# Side-chain swaps in a minibinder against a bacterial lactoylglutathione lyase family enzyme

The surface covered by this binder is a patch of β-strands and adjoining loops, where aromatic rings and a proline lie among acidic side chains. It belongs to a bacterial enzyme of the catechol 2,3-dioxygenase-like lactoylglutathione lyase family. The binder is a helical protein of 70 residues. All structures and binding outcomes described here are computed predictions, not measurements.

Target sequence: MTDLFAGLPVADLARAARWYEALLAGPPAFYPNDTEAVFEVVEHGYVYIEVKPELAGSGFVTLFVDDLDARLAAIAGRGLRPESQETYENGVRKTIFRDPDGNEVGLGGGPAEASDADG

Starting binder sequence: SELQEIIEEIKRLGRRGATTVRAMLMFFGLDGGNIDPDRLESLIRALVKNKVITKEEAERLLARLDRIRN

Predicted structure:
């Protein structure tokens, strides 16, 4: 079995963890130590932040979700604003959030008319 | 092994946090057969930090680990 742990470099753990808690709708799943925080984003899939001042803000990740509009509304309700939104020629949408250090976190989704919303 | 027995006890103690315990074992590289005692100590301390086990449970496990090292 394989678990994914994708790391994003940050300058200040507490500041970044608060931002990711607001983005991802919950606290870290665990803190392995005083320089890392781990967030579950999907079953067997984690994004973690790690204090690496020399690389802070250099990372990017995109989460593709089937409930994009609901997530964007909830994120706005928690006080975060996106940097931009893109719509590609194939109808795929990508909303860009920028964390306090400059890391890019995209939330992607297909066109708004998902046929399998009852899940 | 005695180190593997400590890991199995951790899995039992963390029943309310089984998903978290599994993820932490993976993150610390302790899901295999070659168990680094220093990483295991770090895991035990992280389990307390994250309230997956109690401080008293951790003290017992750390004492077992210390006896293995000596």
């Amino acid at each position: 079995m394989t678990d994914l742990f994708a790391g994003l470099p940050v300058a200040d753990l507490a500041r970044a963890a608060r931002w990711y808690e607001a983005l991802l709708a919950g606290p870290p799943a665990f803190y392995p130590n005083d320089t890392e925080a781990v967030f579950e984003v999907v079953e067997h899939g984690y994004v973690y932040i790690e204090v690496k001042p020399e690389l802070a803000g250099s990372g990017f990740v995109t989460l593709f979700v089937d409930d994009l509009d609901a997530r964007l509304a909830a994120i706005a309700g928690r006080g975060l604003r996106p940097e931009s939104q893109e719509t590609y020629e194939n109808g795929v949408r990508k909303t860009i959030f920028r964390d306090p250090d400059g890391n890019e976190v995209g939330l992607g989704g297909g066109p708004a008319e998902a046929s399998d919303a009852d899940g | 092994s005695e180190l593997q027995e400590i890991i199995e006890e951790i899995k039992r103690l963390g029943r309310r946090g089984a998903t978290t315990v599994r993820a932490m074992l993976m993150f610390f590289g302790l899901d295999g057969g070659n168990i680094d005692p220093d990483r295991l100590e770090s895991l035990i301390r992280a389990l307390v930090k994250n309230k997956v086990i109690t401080k008293e449970e951790a003290e017992r496990l750390l004492a077992r680990l210390d006896r293995i090292r000596n």

The target's strands supply Phe5, Glu36, Val38, Glu40, Tyr46 and Tyr48, while its loops supply Asp3, His44 and the stretch from Ala29 to Asn33. The binder meets this surface with its second and third helices.

Each round makes one or more swaps in the reference, the best design so far, which is initially the starting binder. Swaps are carried forward only when the variant scores above the reference.

## Round 1: F28L

The F28L variant scores far below the reference. Binder Phe28, on helix 2, rests against target Pro32, and with leucine there the binder has no reliable placement. Aromatic faces pair well with proline rings, so leucine may lack the necessary shape despite being hydrophobic.

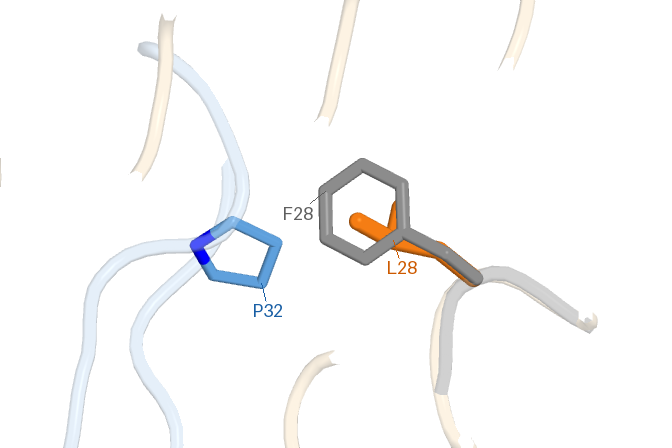
F28L beside target Pro32, with the old side chain in gray, the new one in orange and the target in blue. Only one of the repeated predictions is pictured each time, with dashes for its possible hydrogen bonds; the text counts only contacts that most of the models share.

## Round 2: F27V

F27V is predicted to impair binding severely. Binder Phe27 reaches from helix 2 into a site lined by target Phe5, Phe30, Pro32, Glu36, Val38 and Tyr48. The valine variant yields no dependable complex, probably because so short a side chain cannot span both the strands and the loop.

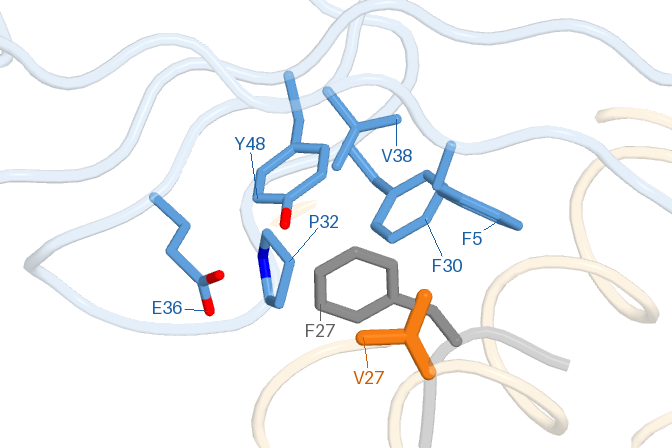
F27V among target Phe5, Phe30, Pro32, Glu36, Val38 and Tyr48.

## Round 3: M24W

With M24W, the design falls far below the reference. Binder Met24, on helix 2, lies against target Phe30, whereas the tryptophan variant cannot be positioned with confidence. A flexible methionine can mold itself to a ring, and a rigid indole may be too bulky for the same space.

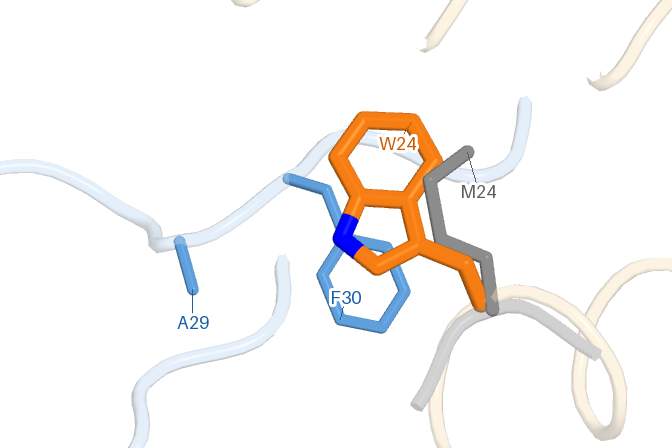
M24W near target Ala29 and Phe30.

## Round 4: A46L

A46L brings a large predicted loss of binding. Binder Ala46, on helix 3, touches target Pro32, and the docking becomes uncertain with leucine. Contact through a lone methyl group implies a close approach, so a longer side chain plausibly pushes the helix away from the loop.

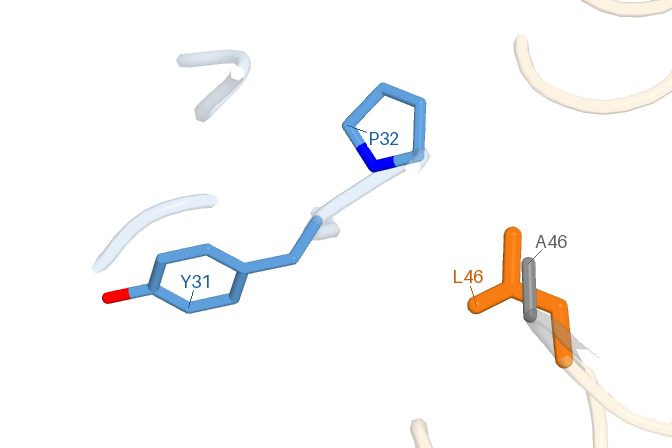
A46L near target Tyr31 and Pro32.

## Round 5: F27I

The F27I swap scores far below the reference. The broad contact of binder Phe27 with the target's aromatic site gives way to an unresolved binding mode. Isoleucine is larger than valine but is likewise β-branched and lacks a flat ring, which suggests that hydrophobicity alone is insufficient here.

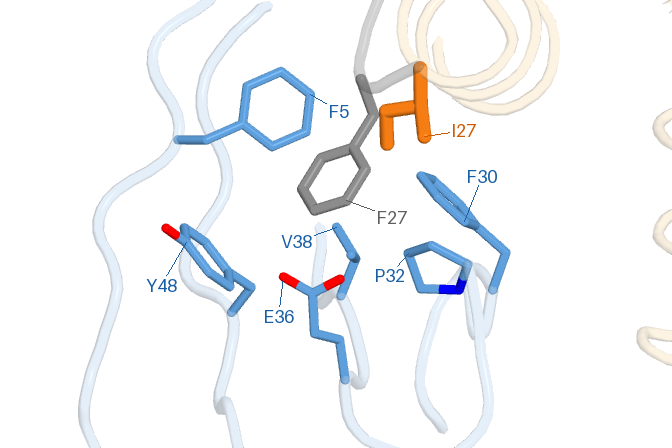
F27I among target Phe5, Phe30, Pro32, Glu36, Val38 and Tyr48.

## Round 6: N50I

N50I is predicted to weaken binding greatly. Binder Asn50, on helix 3, contacts target Phe30 and Tyr31 and forms a hydrogen bond to the Tyr31 backbone. Isoleucine's side chain cannot make that bond, which may be why no convincing complex emerges.

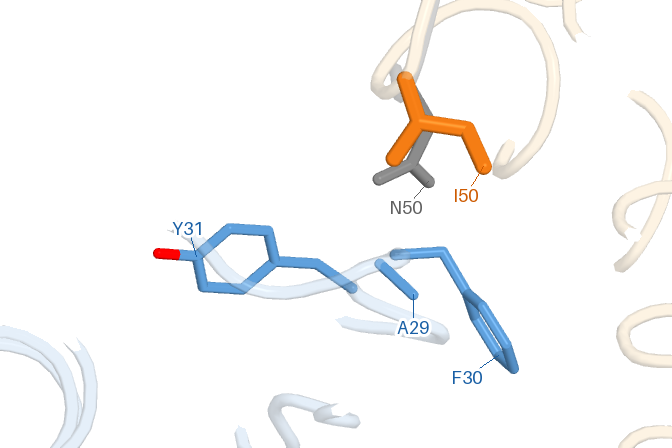
N50I, laid onto the earlier design's pose, near target Ala29, Phe30 and Tyr31.

## Round 7: A23I+M24Y

Together, A23I+M24Y score far below the reference. On helix 2, binder Ala23 fits against target Phe30 and Tyr46, and binder Met24 also meets Phe30. The variant has no trustworthy placement. Both swaps add bulk around the same target ring, so crowding is plausible, although neither can be blamed individually.

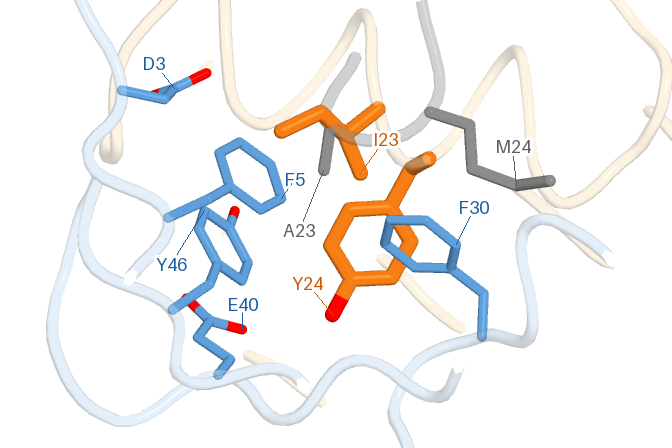
A23I+M24Y with target Asp3, Phe5, Phe30, Glu40 and Tyr46.

## Round 8: F27Y+F28E

F27Y+F28E sharply impairs predicted binding. Binder Phe27 and Phe28 both touch target Pro32 in the reference, and their replacement leaves the complex poorly defined. Tyrosine brings a hydroxyl into a largely nonpolar site, while glutamate exchanges a ring for a charge. Either change, or both, could be responsible.

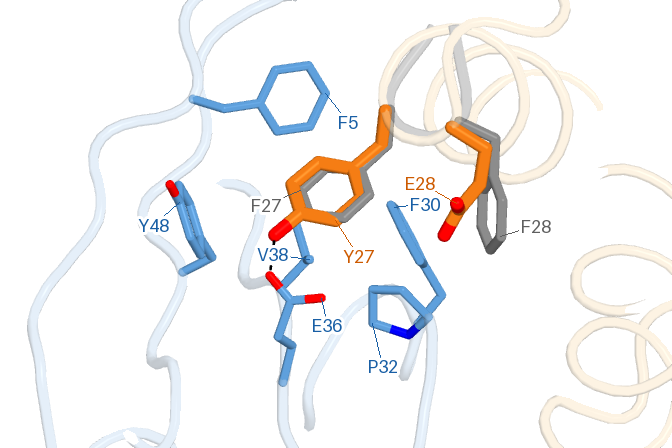
F27Y+F28E with target Phe5, Phe30, Pro32, Glu36, Val38 and Tyr48.

## Round 9: R22M

R22M scores below the reference. Binder Arg22, on helix 2, forms a salt bridge with target Asp3 and a hydrogen bond to target His44, whereas methionine finds no lasting partner.

The binder also shifts. Its Thr19 and Thr20 now hydrogen-bond to target Asp3, and Thr19 touches target Met1. Meanwhile, binder Ala23 leaves target Phe30 and Tyr46, and binder Met26 leaves target Asp3. The arginine thus appears to hold helix 2 in register.

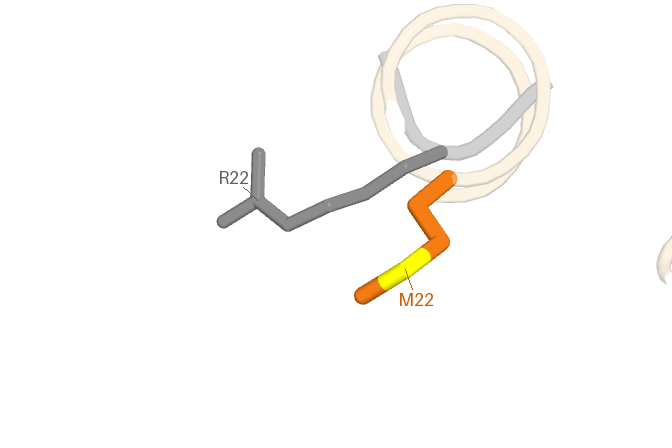
R22M, with the old binder laid onto the new pose and no target residue close enough to be drawn.

## Round 10: N50L

Binding is predicted to suffer greatly with N50L. Binder Asn50 sits against target Phe30 and Tyr31, but the leucine variant has no credible bound arrangement. Leucine is close to asparagine in shape and lacks isoleucine's β-branch, so the missing hydrogen bond to the Tyr31 backbone is the likeliest cause common to both swaps.

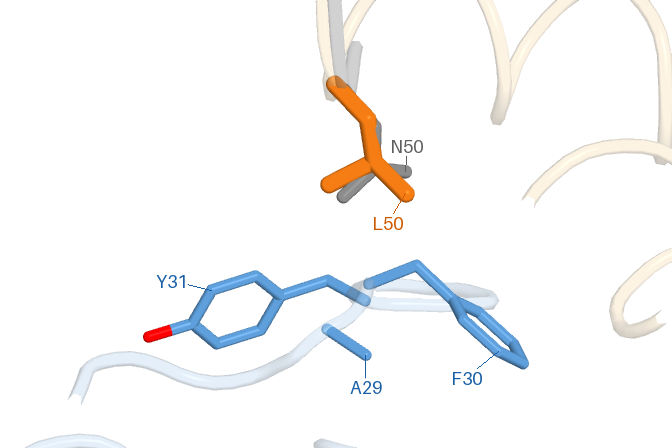
N50L, laid onto the earlier design's pose, near target Ala29, Phe30 and Tyr31.

## Round 11: T20M

T20M scores about level with the reference. Binder Thr20, on helix 2, touches target Phe30, and methionine keeps that contact while extending to target Ala29. The added contact brings no evident predicted benefit, so threonine stays.

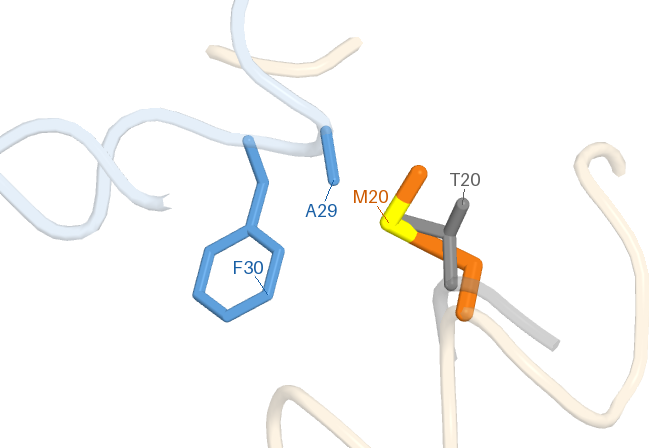
T20M beside target Ala29 and Phe30.

## Round 12: R22Y

R22Y is predicted to impair binding. Tyrosine loses the links from binder Arg22 to target Asp3 and His44 and makes no consistent contact of its own. The binder moves again: its Arg16 pairs with target Glu40, and its Thr19 and Thr20 hydrogen-bond to target Asp3. As with R22M, binder Ala23 separates from target Phe30 and Tyr46, and binder Met26 from target Asp3. Similar results from two dissimilar neutral residues suggest that the positive charge matters.

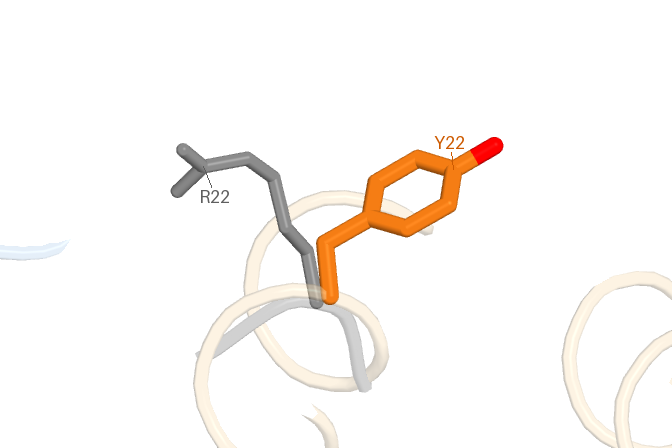
R22Y, with the old binder laid onto the new pose and no target residue near enough to show.

## Round 13: F28W

The F28W variant lands far below the reference. Replacing binder Phe28, the partner of target Pro32, again leaves the docking in doubt. Since leucine and tryptophan both fare poorly, the position seems to need a ring of about phenylalanine's size.

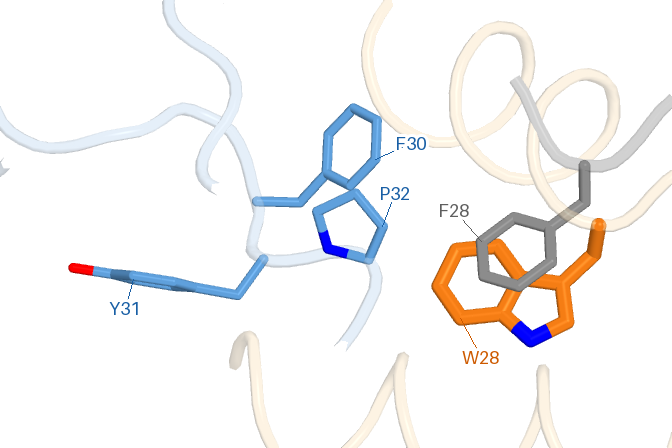
F28W near target Phe30, Tyr31 and Pro32.

## Round 14: M26H+F27V

M26H+F27V is predicted to impair binding heavily. In the reference, binder Met26 on helix 2 lies against target Asp3, and binder Phe27 occupies the aromatic site. The variant cannot be placed reliably. F27V alone already has this effect, so the result says little about histidine.

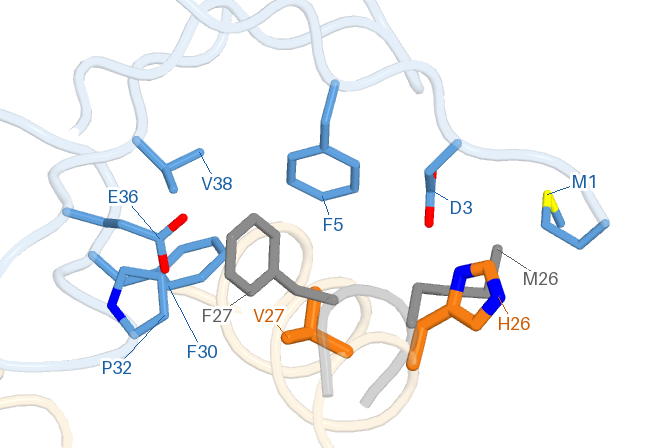
M26H+F27V with target Met1, Asp3, Phe5, Phe30, Pro32, Glu36 and Val38.

## Round 15: F27V+N50Y

The pair F27V+N50Y scores far below the reference. It removes both the binder ring that fills the aromatic site and the amide that bonds to the backbone of target Tyr31, and no well-defined complex remains. Tyrosine does not rescue F27V, but its own effect cannot be separated out.

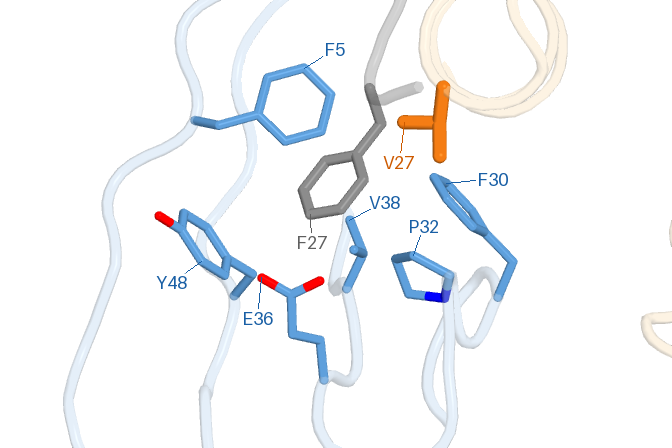
The F27V swap among target Phe5, Phe30, Pro32, Glu36, Val38 and Tyr48.

## Round 16: K49L

K49L scores above the reference and is carried forward. Binder Lys49, on helix 3, lies against target Tyr31 and forms a salt bridge with target Asp34. Leucine gives up the bridge, keeps the Tyr31 contact and adds one with target Asn33. Exposed salt bridges often contribute little because water competes for both charges, so nonpolar packing against this loop may be worth more.

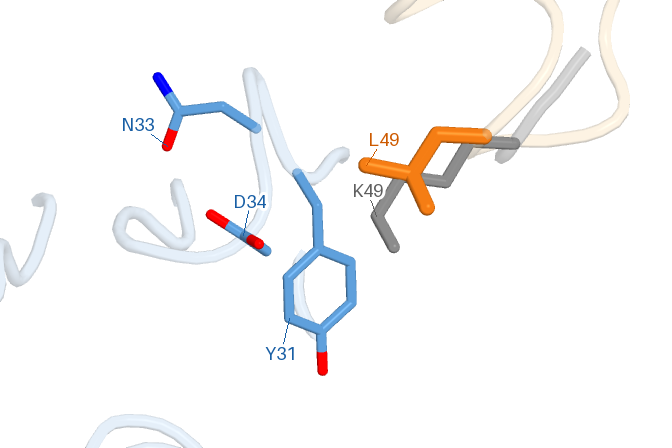
K49L beside target Tyr31, Asn33 and Asp34.

## Round 17: T19K

T19K is predicted to improve binding, and it joins K49L in the reference. Binder Thr19, on helix 2, has no persistent contact with the target, whereas lysine forms a salt bridge with target Glu40. Its length and charge probably let it reach this acidic group without sacrificing an existing interaction.

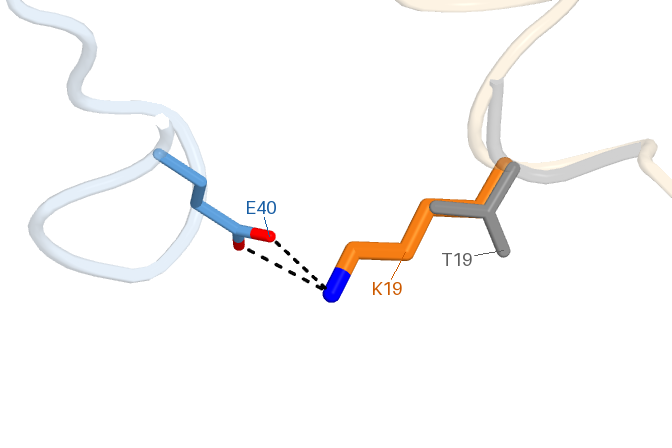
T19K beside target Glu40.

## Round 18: M26Q+L49K

M26Q+L49K scores below the reference, and neither swap is kept. Binder Gln26 touches target Asp3 and Phe5, as Met26 does in the current reference. Binder Lys49 retains the contacts with target Tyr31 and Asn33 and restores the bridge to Asp34, while binder Arg16 gains a hydrogen bond to the backbone of target Ala29.

These contacts do not explain the decline. Losing the leucine is a plausible cause given round 16, but the glutamine may also contribute.

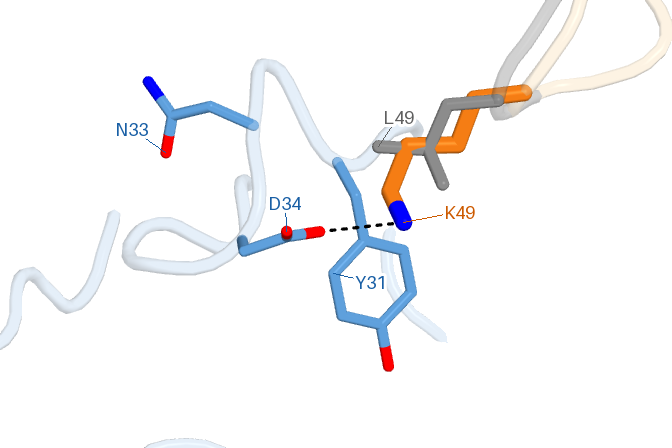
The L49K swap beside target Tyr31, Asn33 and Asp34.

## Round 19: G17E+D31A

With G17E+D31A, the design scores above the reference and replaces it. Both positions lie in binder loops, and neither engages the target consistently before or after the change. Elsewhere, binder Arg22 gains a packing contact with target His44. An indirect effect on loop shape or charge distribution is possible, but the contacts do not establish a cause, and neither swap can be credited alone.

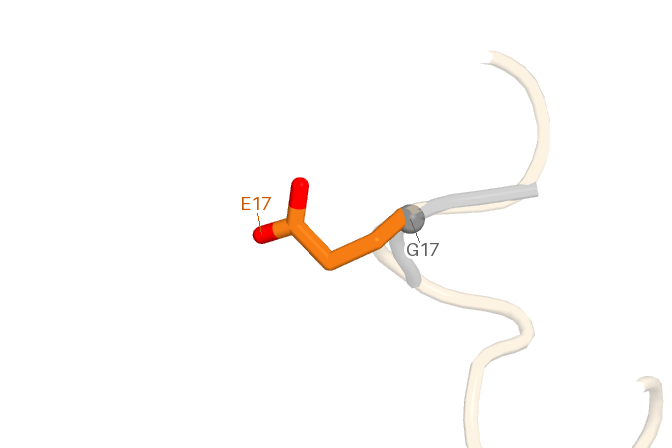
The G17E swap, with no target residue close enough to be drawn.

## The resulting design

The best design combines G17E+T19K+D31A+K49L. It scores far above the starting binder, and its interface is predicted with confidence.

Final binder sequence: SELQEIIEEIKRLGRREAKTVRAMLMFFGLAGGNIDPDRLESLIRALVLNKVITKEEAERLLARLDRIRN

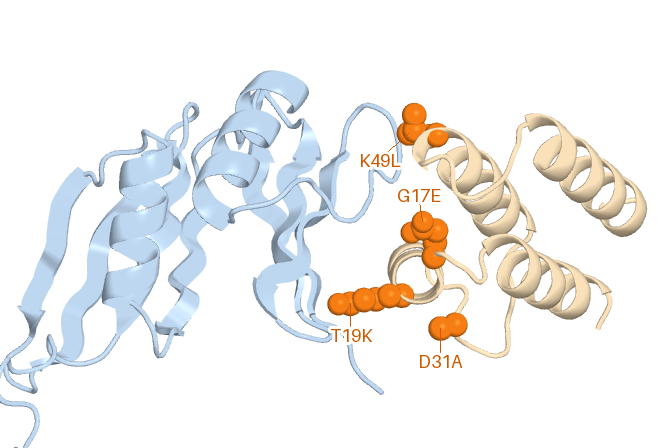
The whole final complex, with the target in pale blue, the binder in pale orange and the side chains that differ from the start as orange spheres.

## What this target wants from a binder

The predictions favor a closely fitted nonpolar center on helix 2. Binder Phe27 spans the site around target Phe5, Phe30, Val38 and Tyr48, and binder Phe28 meets target Pro32. Around them, the favored binder has a flexible Met24 against target Phe30 and small side chains at positions 23 and 46, although Ala23 is varied only alongside another swap. Binder Met26 is also retained without a separate test, and position 20 accepts either threonine or methionine.

Polar side chains are favored where they meet particular partners: binder Arg22 with target Asp3 and His44, binder Lys19 with target Glu40, and binder Asn50 with the backbone of target Tyr31. At binder position 49, however, leucine against target Tyr31 and Asn33 is preferred to a salt-bridging lysine. In the binder's loops, Glu17 and Ala31 are favored as a pair.

The binder changes to avoid, according to the predictions, are valine or isoleucine at 27, leucine or tryptophan at 28, added bulk at 24 or 46, a neutral residue at 22, and an aliphatic side chain in place of the amide at 50.